Designing a Minibinder against an OmpA-like Domain

The site on this target, an OmpA-like domain-containing protein from Gammaproteobacteria, posed a twofold chemical problem. An exposed strand edge offered backbone hydrogen bonds, while a neighboring helix presented a largely nonpolar surface broken by polar groups. A binder had to fit both at once. All structures and binding changes described here were computed, and none was measured in the laboratory.

Target sequence: MDSLSLFDVGKWQLKAGSTRVLINALVGIKGRPGWLIIVAGHTDDTGNETANQLLSLKRAQSVRDWMRDTGEIPESCFAVQGYGETRPLKPNDTEEGRAANRRVEISLVPQVSACRLPGKNAVSPDVSDTLMQ

Starting design, 67 residues: DLEELRKIAEEFSGKVVEKDGEFTFRLKIDAESFIRLFEKLPDNVEVKLIFAKSKDGTLLVKVRPVN

Modelled complex:
């Protein structure tokens, strides 16, 4: 059973078996309350780049939404990114490499104020102003 | 720091790759495996979980110091 491949081809609805994998990961994630959770979607290099960008973002959003609701984690703890095909993990010239690139990455980052900004997807006004100064 | 992470890697049966201060763990996807790893990791690391099709049903976990 390949539950680590979270989505069917071209889909952003989580596969039936993949939520069991995510539940197990969520146990560990909730052991680090207040950490920033960055969800990043990635594709291989097949298909249209703009469509891949959107697909990767929707996949990351689906994972964030599921984790937010199931884990009862404030939405301010999440940042969501869709990179499409622009950040390959492996070369795209083999099917094995393309399969490795079709992925979702969940990063847990220990930052002091990460989990306090409502509606954070990329930038909050307060954080942006401070950092740009 | 790195030495602490190396000791943790040895506990996971040497299935850990270290490169440029980043450690890649291969974990079976079950709650005990996640609890064991997360209980031992220090508070000053970034943890990245990579969900992709896998030949052996293992999750790649990358860990690096944030300082």

The binder's third strand paired with the target's Val104 to Leu108, and its second helix lay against the target's helix. Each step introduced mutations into the working design, the best so far, and was compared with it. Residues belong to the binder unless assigned to the target.

1. D30T/F34L made little difference to the prediction and was not kept. Leucine rested against the target's Asn24 and Ala25 as Phe34 had, and Thr30, like the aspartate, only grazed that asparagine. An aromatic ring therefore seemed dispensable at helix position 34.

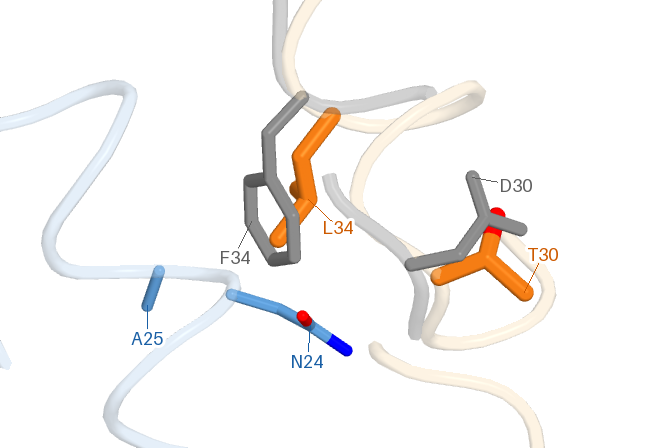
F34L/D30T beside the target's Asn24 and Ala25, with old side chains in gray, new ones in orange and target residues in blue. In every panel, a dashed line is a polar contact in that particular model; the description keeps to bonds found in a majority of the models.

2. K48S/F51E was strongly disfavored by the calculation, which found no reliable binding arrangement. On the pairing strand, Lys48 had formed a salt bridge with the target's Glu105, while Phe51 had nestled among the target's Leu6, Val21, Leu22 and Ile106. Serine could not supply the charge, and glutamate would face a nonpolar patch. Either mutation could have been responsible.

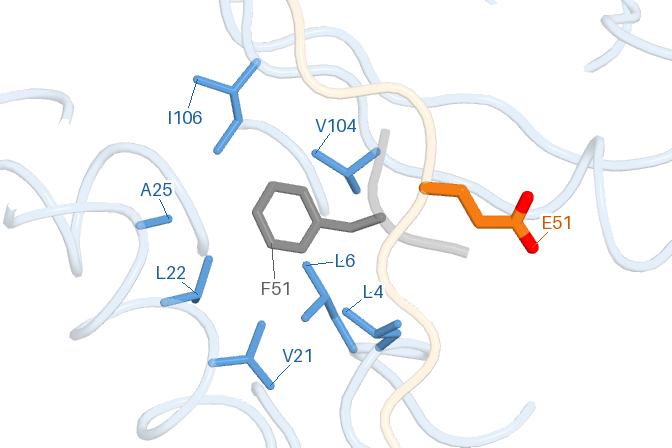
F51E laid onto the earlier design's pose, near the target's Leu6, Val21, Leu22 and Ile106.

3. L49N came out far behind in the prediction, again without a dependable pose. Leu49 had hydrogen-bonded, backbone to backbone, with the target's Ile106. Asparagine retains those backbone groups, so the side chain was the likely cause: it is polar and less suited to strands, and may have unsettled the pairing or the binder's own fold.

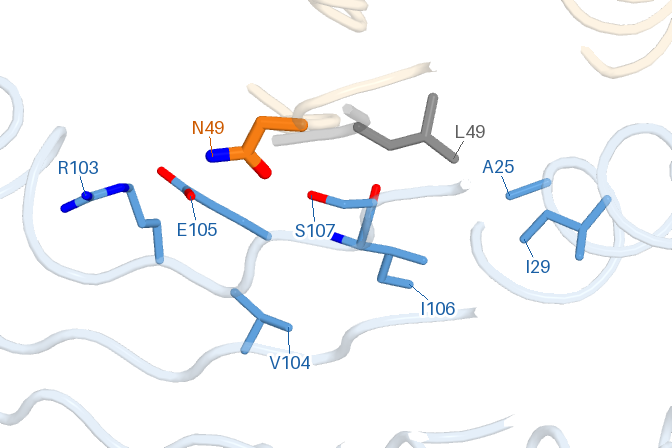
L49N laid onto the earlier design's pose, alongside the target's strand from Arg103 to Ser107.

4. L59H was favored by the calculation and became the working design. In the fourth strand, leucine had leaned on the target's Leu4, whereas histidine only brushed the target's Val21. Ala52 lost its backbone pairing with the target's Leu4, but Ser54 paired with the target's Ser3, and Ile50 reached the target's Glu105. The benefit may have come from this rearrangement more than from histidine's own slight contact.

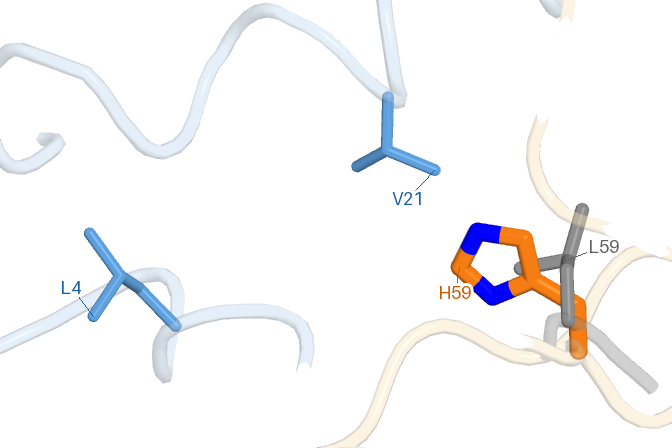
L59H with the target's Leu4 and Val21.

5. With I29A/D30T, the design came out ahead in the prediction, and both mutations were carried forward. Ala29 preserved the loop's contact with the target's Val21 and made a backbone hydrogen bond to the target's Asn24, which Thr30 scarcely reached. Leu49 now met the target's Ile29, and Phe51 the target's Ala25. A smaller loop residue perhaps allowed closer seating, although neither mutation was tested alone.

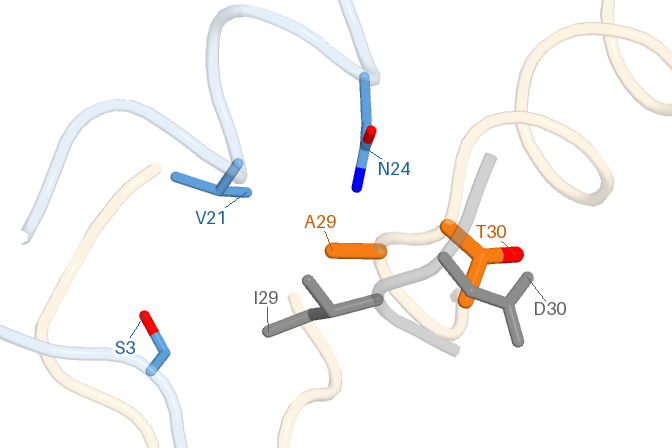
I29A/D30T near the target's Ser3, Val21 and Asn24.

6. The calculation disfavored S54K/K55A, and the pair was dropped. Ser54 had paired with the backbone of the target's Ser3, and Lys55 had lightly touched the target's Asp2. Neither replacement held a steady contact, and Ala29 slipped off the target's Val21. This loop apparently lost its hold on the target's N-terminal segment.

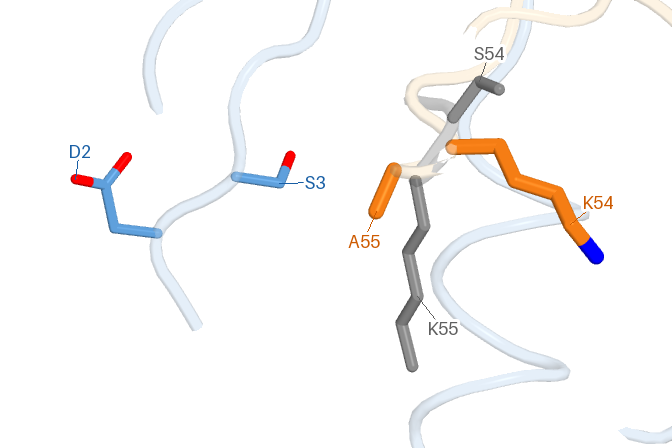
S54K/K55A beside the target's Asp2 and Ser3.

7. V47T left the prediction essentially level and was not adopted. The backbone hydrogen bond to the target's Leu108 survived. Threonine shares valine's branched shape and preference for strands, which probably explains why its hydroxyl group was tolerated.

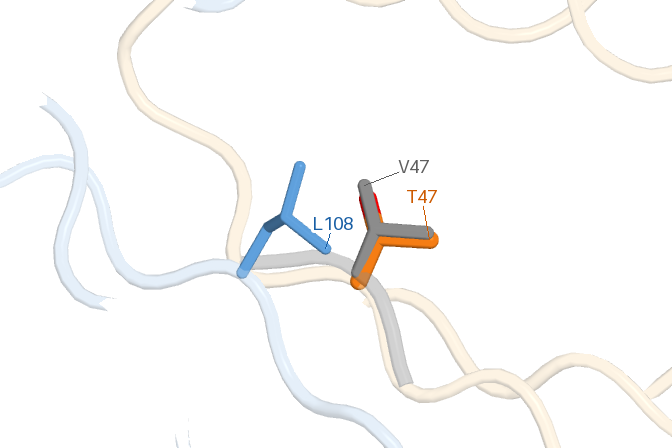
V47T opposite the target's Leu108.

8. E22V/D43L came out ahead in the prediction and entered the working design. Glu22, in the second strand, had lacked a stable partner, but valine packed against the target's Met132, as Glu46 now did too. Asp43 had skimmed the target's Arg32, Trp35 and Pro110; Leu43 instead hydrogen-bonded to that arginine through its backbone, as did Pro42. Phe38 gained the target's Trp35, although the new contacts of Leu49 and Phe51 from step 5 disappeared. Replacing acids near nonpolar groups plausibly helped, but the mutations' separate shares were unknown.

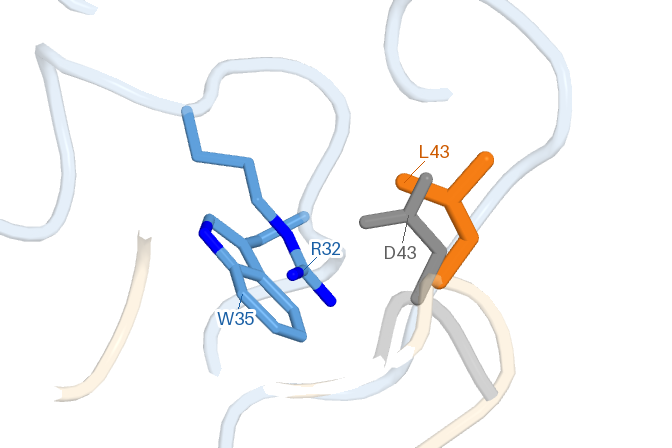
D43L beside the target's Arg32 and Trp35.

9. F34Y/G57N was neither favored nor disfavored, so the working design stood. Tyrosine kept the contacts with the target's Asn24 and Ala25, and loop position 57 traded a faint touch on the target's Met1 for one on its Leu4. Ala29 and Phe51 shifted from the target's Val21 and Leu22 toward its Leu4 and Leu6, an apparently even exchange.

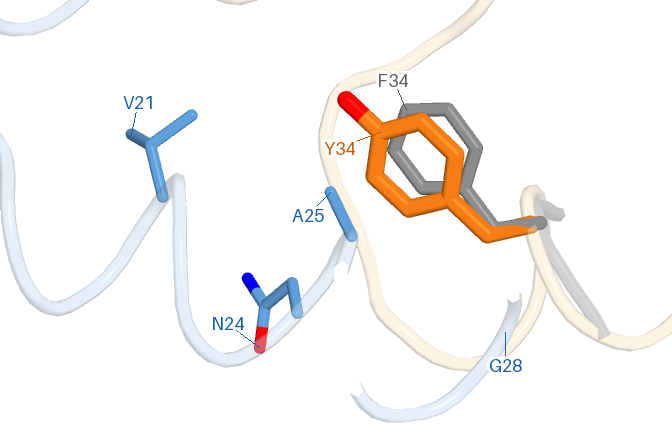
F34Y with the target's Val21, Asn24, Ala25 and Gly28.

10. A31Y/K53R fell far behind in the prediction and was discarded. Ala31 had sat against the target's Asn24, whereas the much larger tyrosine lay on the target's Val27. Arg53, like the lysine before it, made only glancing contacts. Phe38 lost the target's Ile29 and Trp35, suggesting that the bulky ring had displaced the binder's helix, though the arginine could also have contributed.

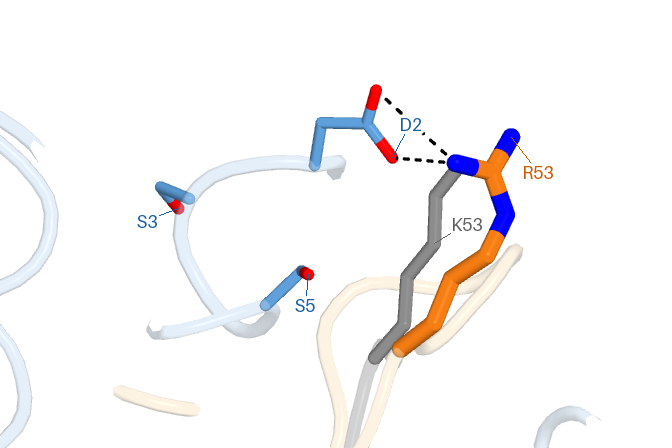
K53R near the target's Asp2, Ser3 and Ser5.

11. The calculation heavily disfavored F38L/V66L, and neither mutation was retained. From the second helix, Phe38 had spanned the target's Gly28, Ile29, Trp35 and Leu108. Leucine kept the backbone hydrogen bond to the target's Arg32 but, of that patch, covered only Gly28. Leu66 still met the target's Pro110, making the missing ring the likelier cause.

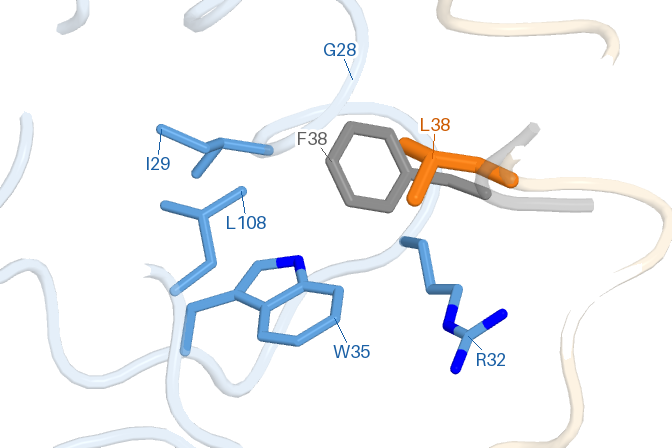
F38L among the target's Gly28, Ile29, Arg32, Trp35 and Leu108.

12. E46M came out well behind in the prediction, a large setback that left the working design unchanged. At the start of the pairing strand, methionine retained glutamate's contacts with the target's Val109 and Met132 and added its Leu131. Elsewhere, Ala29, Ala31 and Phe38 lost contacts with the target's helix. Extra nonpolar packing here may have pulled the binder out of position, but the contacts did not clearly explain the size of the loss.

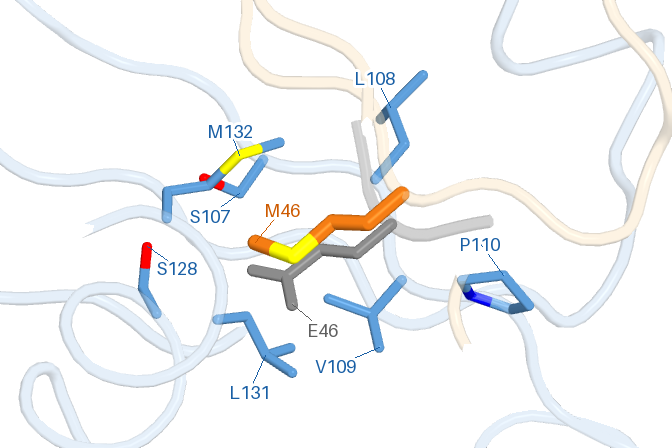
E46M near the target's Val109, Leu131 and Met132.

13. For A31I, the prediction hardly moved, and alanine stayed. Isoleucine lay against the target's Asn24 just as alanine had, and Leu43 gained packing on the target's Arg32. This helix position appeared to have room for a moderately larger aliphatic group.

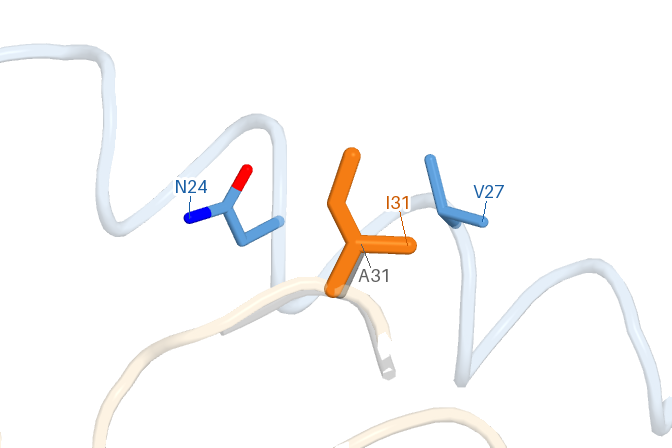
A31I beside the target's Asn24 and Val27.

14. I35M/L49K was sharply disfavored by the calculation and yielded no credible docked structure. Ile35 had rested on the target's Val27, and Leu49 had paired with the target's Ile106. Methionine's effect could not be separated, but the result echoed step 3, suggesting that position 49 accepted polar or charged side chains poorly.

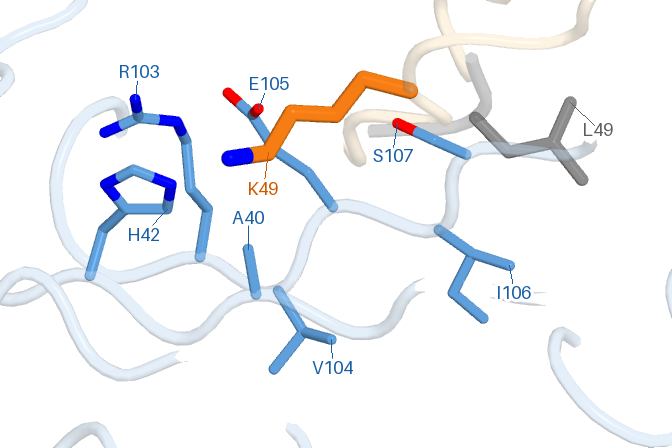
L49K laid onto the earlier design's pose, by the target's strand from Arg103 to Ser107.

15. F34Y alone finished about even in the prediction and was set aside. Tyrosine again covered the target's Asn24 and Ala25, and the surrounding shifts of step 9 recurred. Those shifts thus did not require G57N, and the added hydroxyl offered no evident advantage.

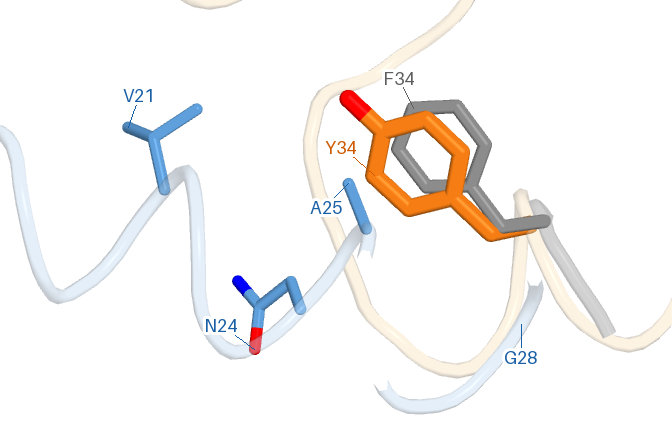
F34Y as a single mutation, with the target's Val21, Asn24, Ala25 and Gly28.

16. K28M/F38L trailed far behind in the prediction and was not carried forward. Position 28, in the second strand, had no lasting target contact before or after. Leu38 touched the target's Gly28 and Arg32 but again failed to reach its Ile29, Trp35 and Leu108. F38L was never tested alone, but similar losses with different partners pointed to the value of the ring.

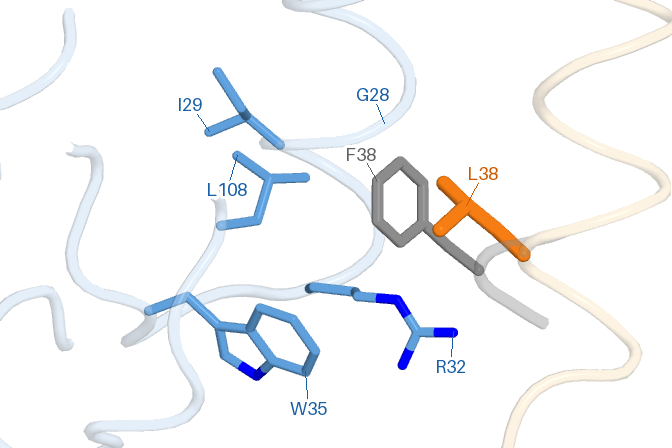
F38L with the target's Gly28, Ile29, Arg32, Trp35 and Leu108.

17. F51M/V66A was disfavored by a wide margin in the calculation and was rejected. Met51 kept the backbone pairing with the target's Val104 and the contact with its Ile106, but lost its Val21 and Leu22. Ala66 still touched the target's Pro110, while Phe38 lost the target's Ile29 and Trp35. A flexible chain probably bridged the target's strand and helix less well than a ring, although V66A may have shared the responsibility.

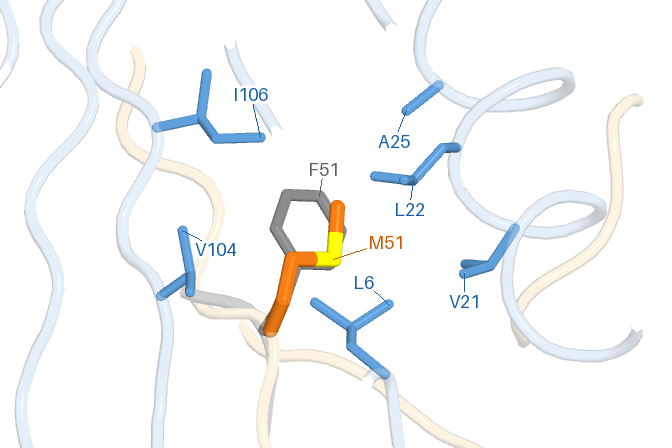
F51M among the target's Leu6, Val21, Leu22, Ala25, Val104 and Ile106.

The best design overall was the one reached in step 8, carrying E22V/I29A/D30T/D43L/L59H. It came out far ahead of the starting design in the prediction, and its interface was modelled with confidence.

Final design: DLEELRKIAEEFSGKVVEKDGVFTFRLKATAESFIRLFEKLPLNVEVKLIFAKSKDGTHLVKVRPVN

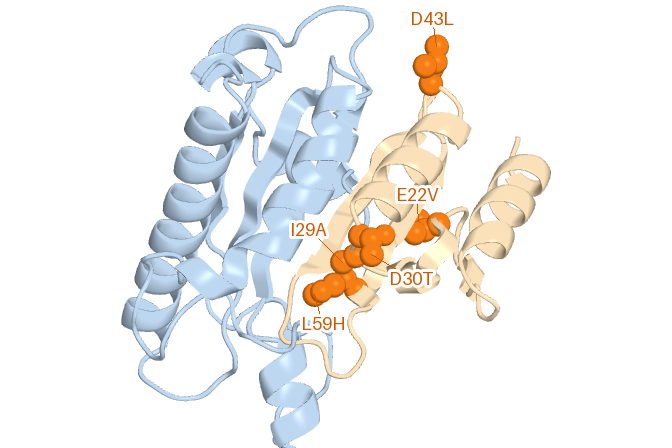
The final complex, with the target in pale blue, the binder in pale orange and side chains that differ from the start as orange spheres.

For this target, the predictions favored a binder strand paired with the target's Val104, Ile106 and Leu108, with a branched side chain at position 47 and nonpolar leucine at 49. They favored the aromatic rings of Phe38 and Phe51, each bridging the target's helix and strand, although that evidence came from paired mutations. The best design also set Lys48 against the target's Glu105, offered backbone hydrogen bonds from residues 41 to 43 to the target's Arg32, and met the target's Met132 with Val22 and Glu46.

Around this core, the calculation preferred His59 and the pairs Ala29/Thr30 and Val22/Leu43. It accepted leucine, phenylalanine or tyrosine at 34, and alanine or isoleucine at 31. The predictions argued against polar or charged residues at 49, loss of either bridging ring, methionine at 46, and the combinations S54K/K55A and A31Y/K53R.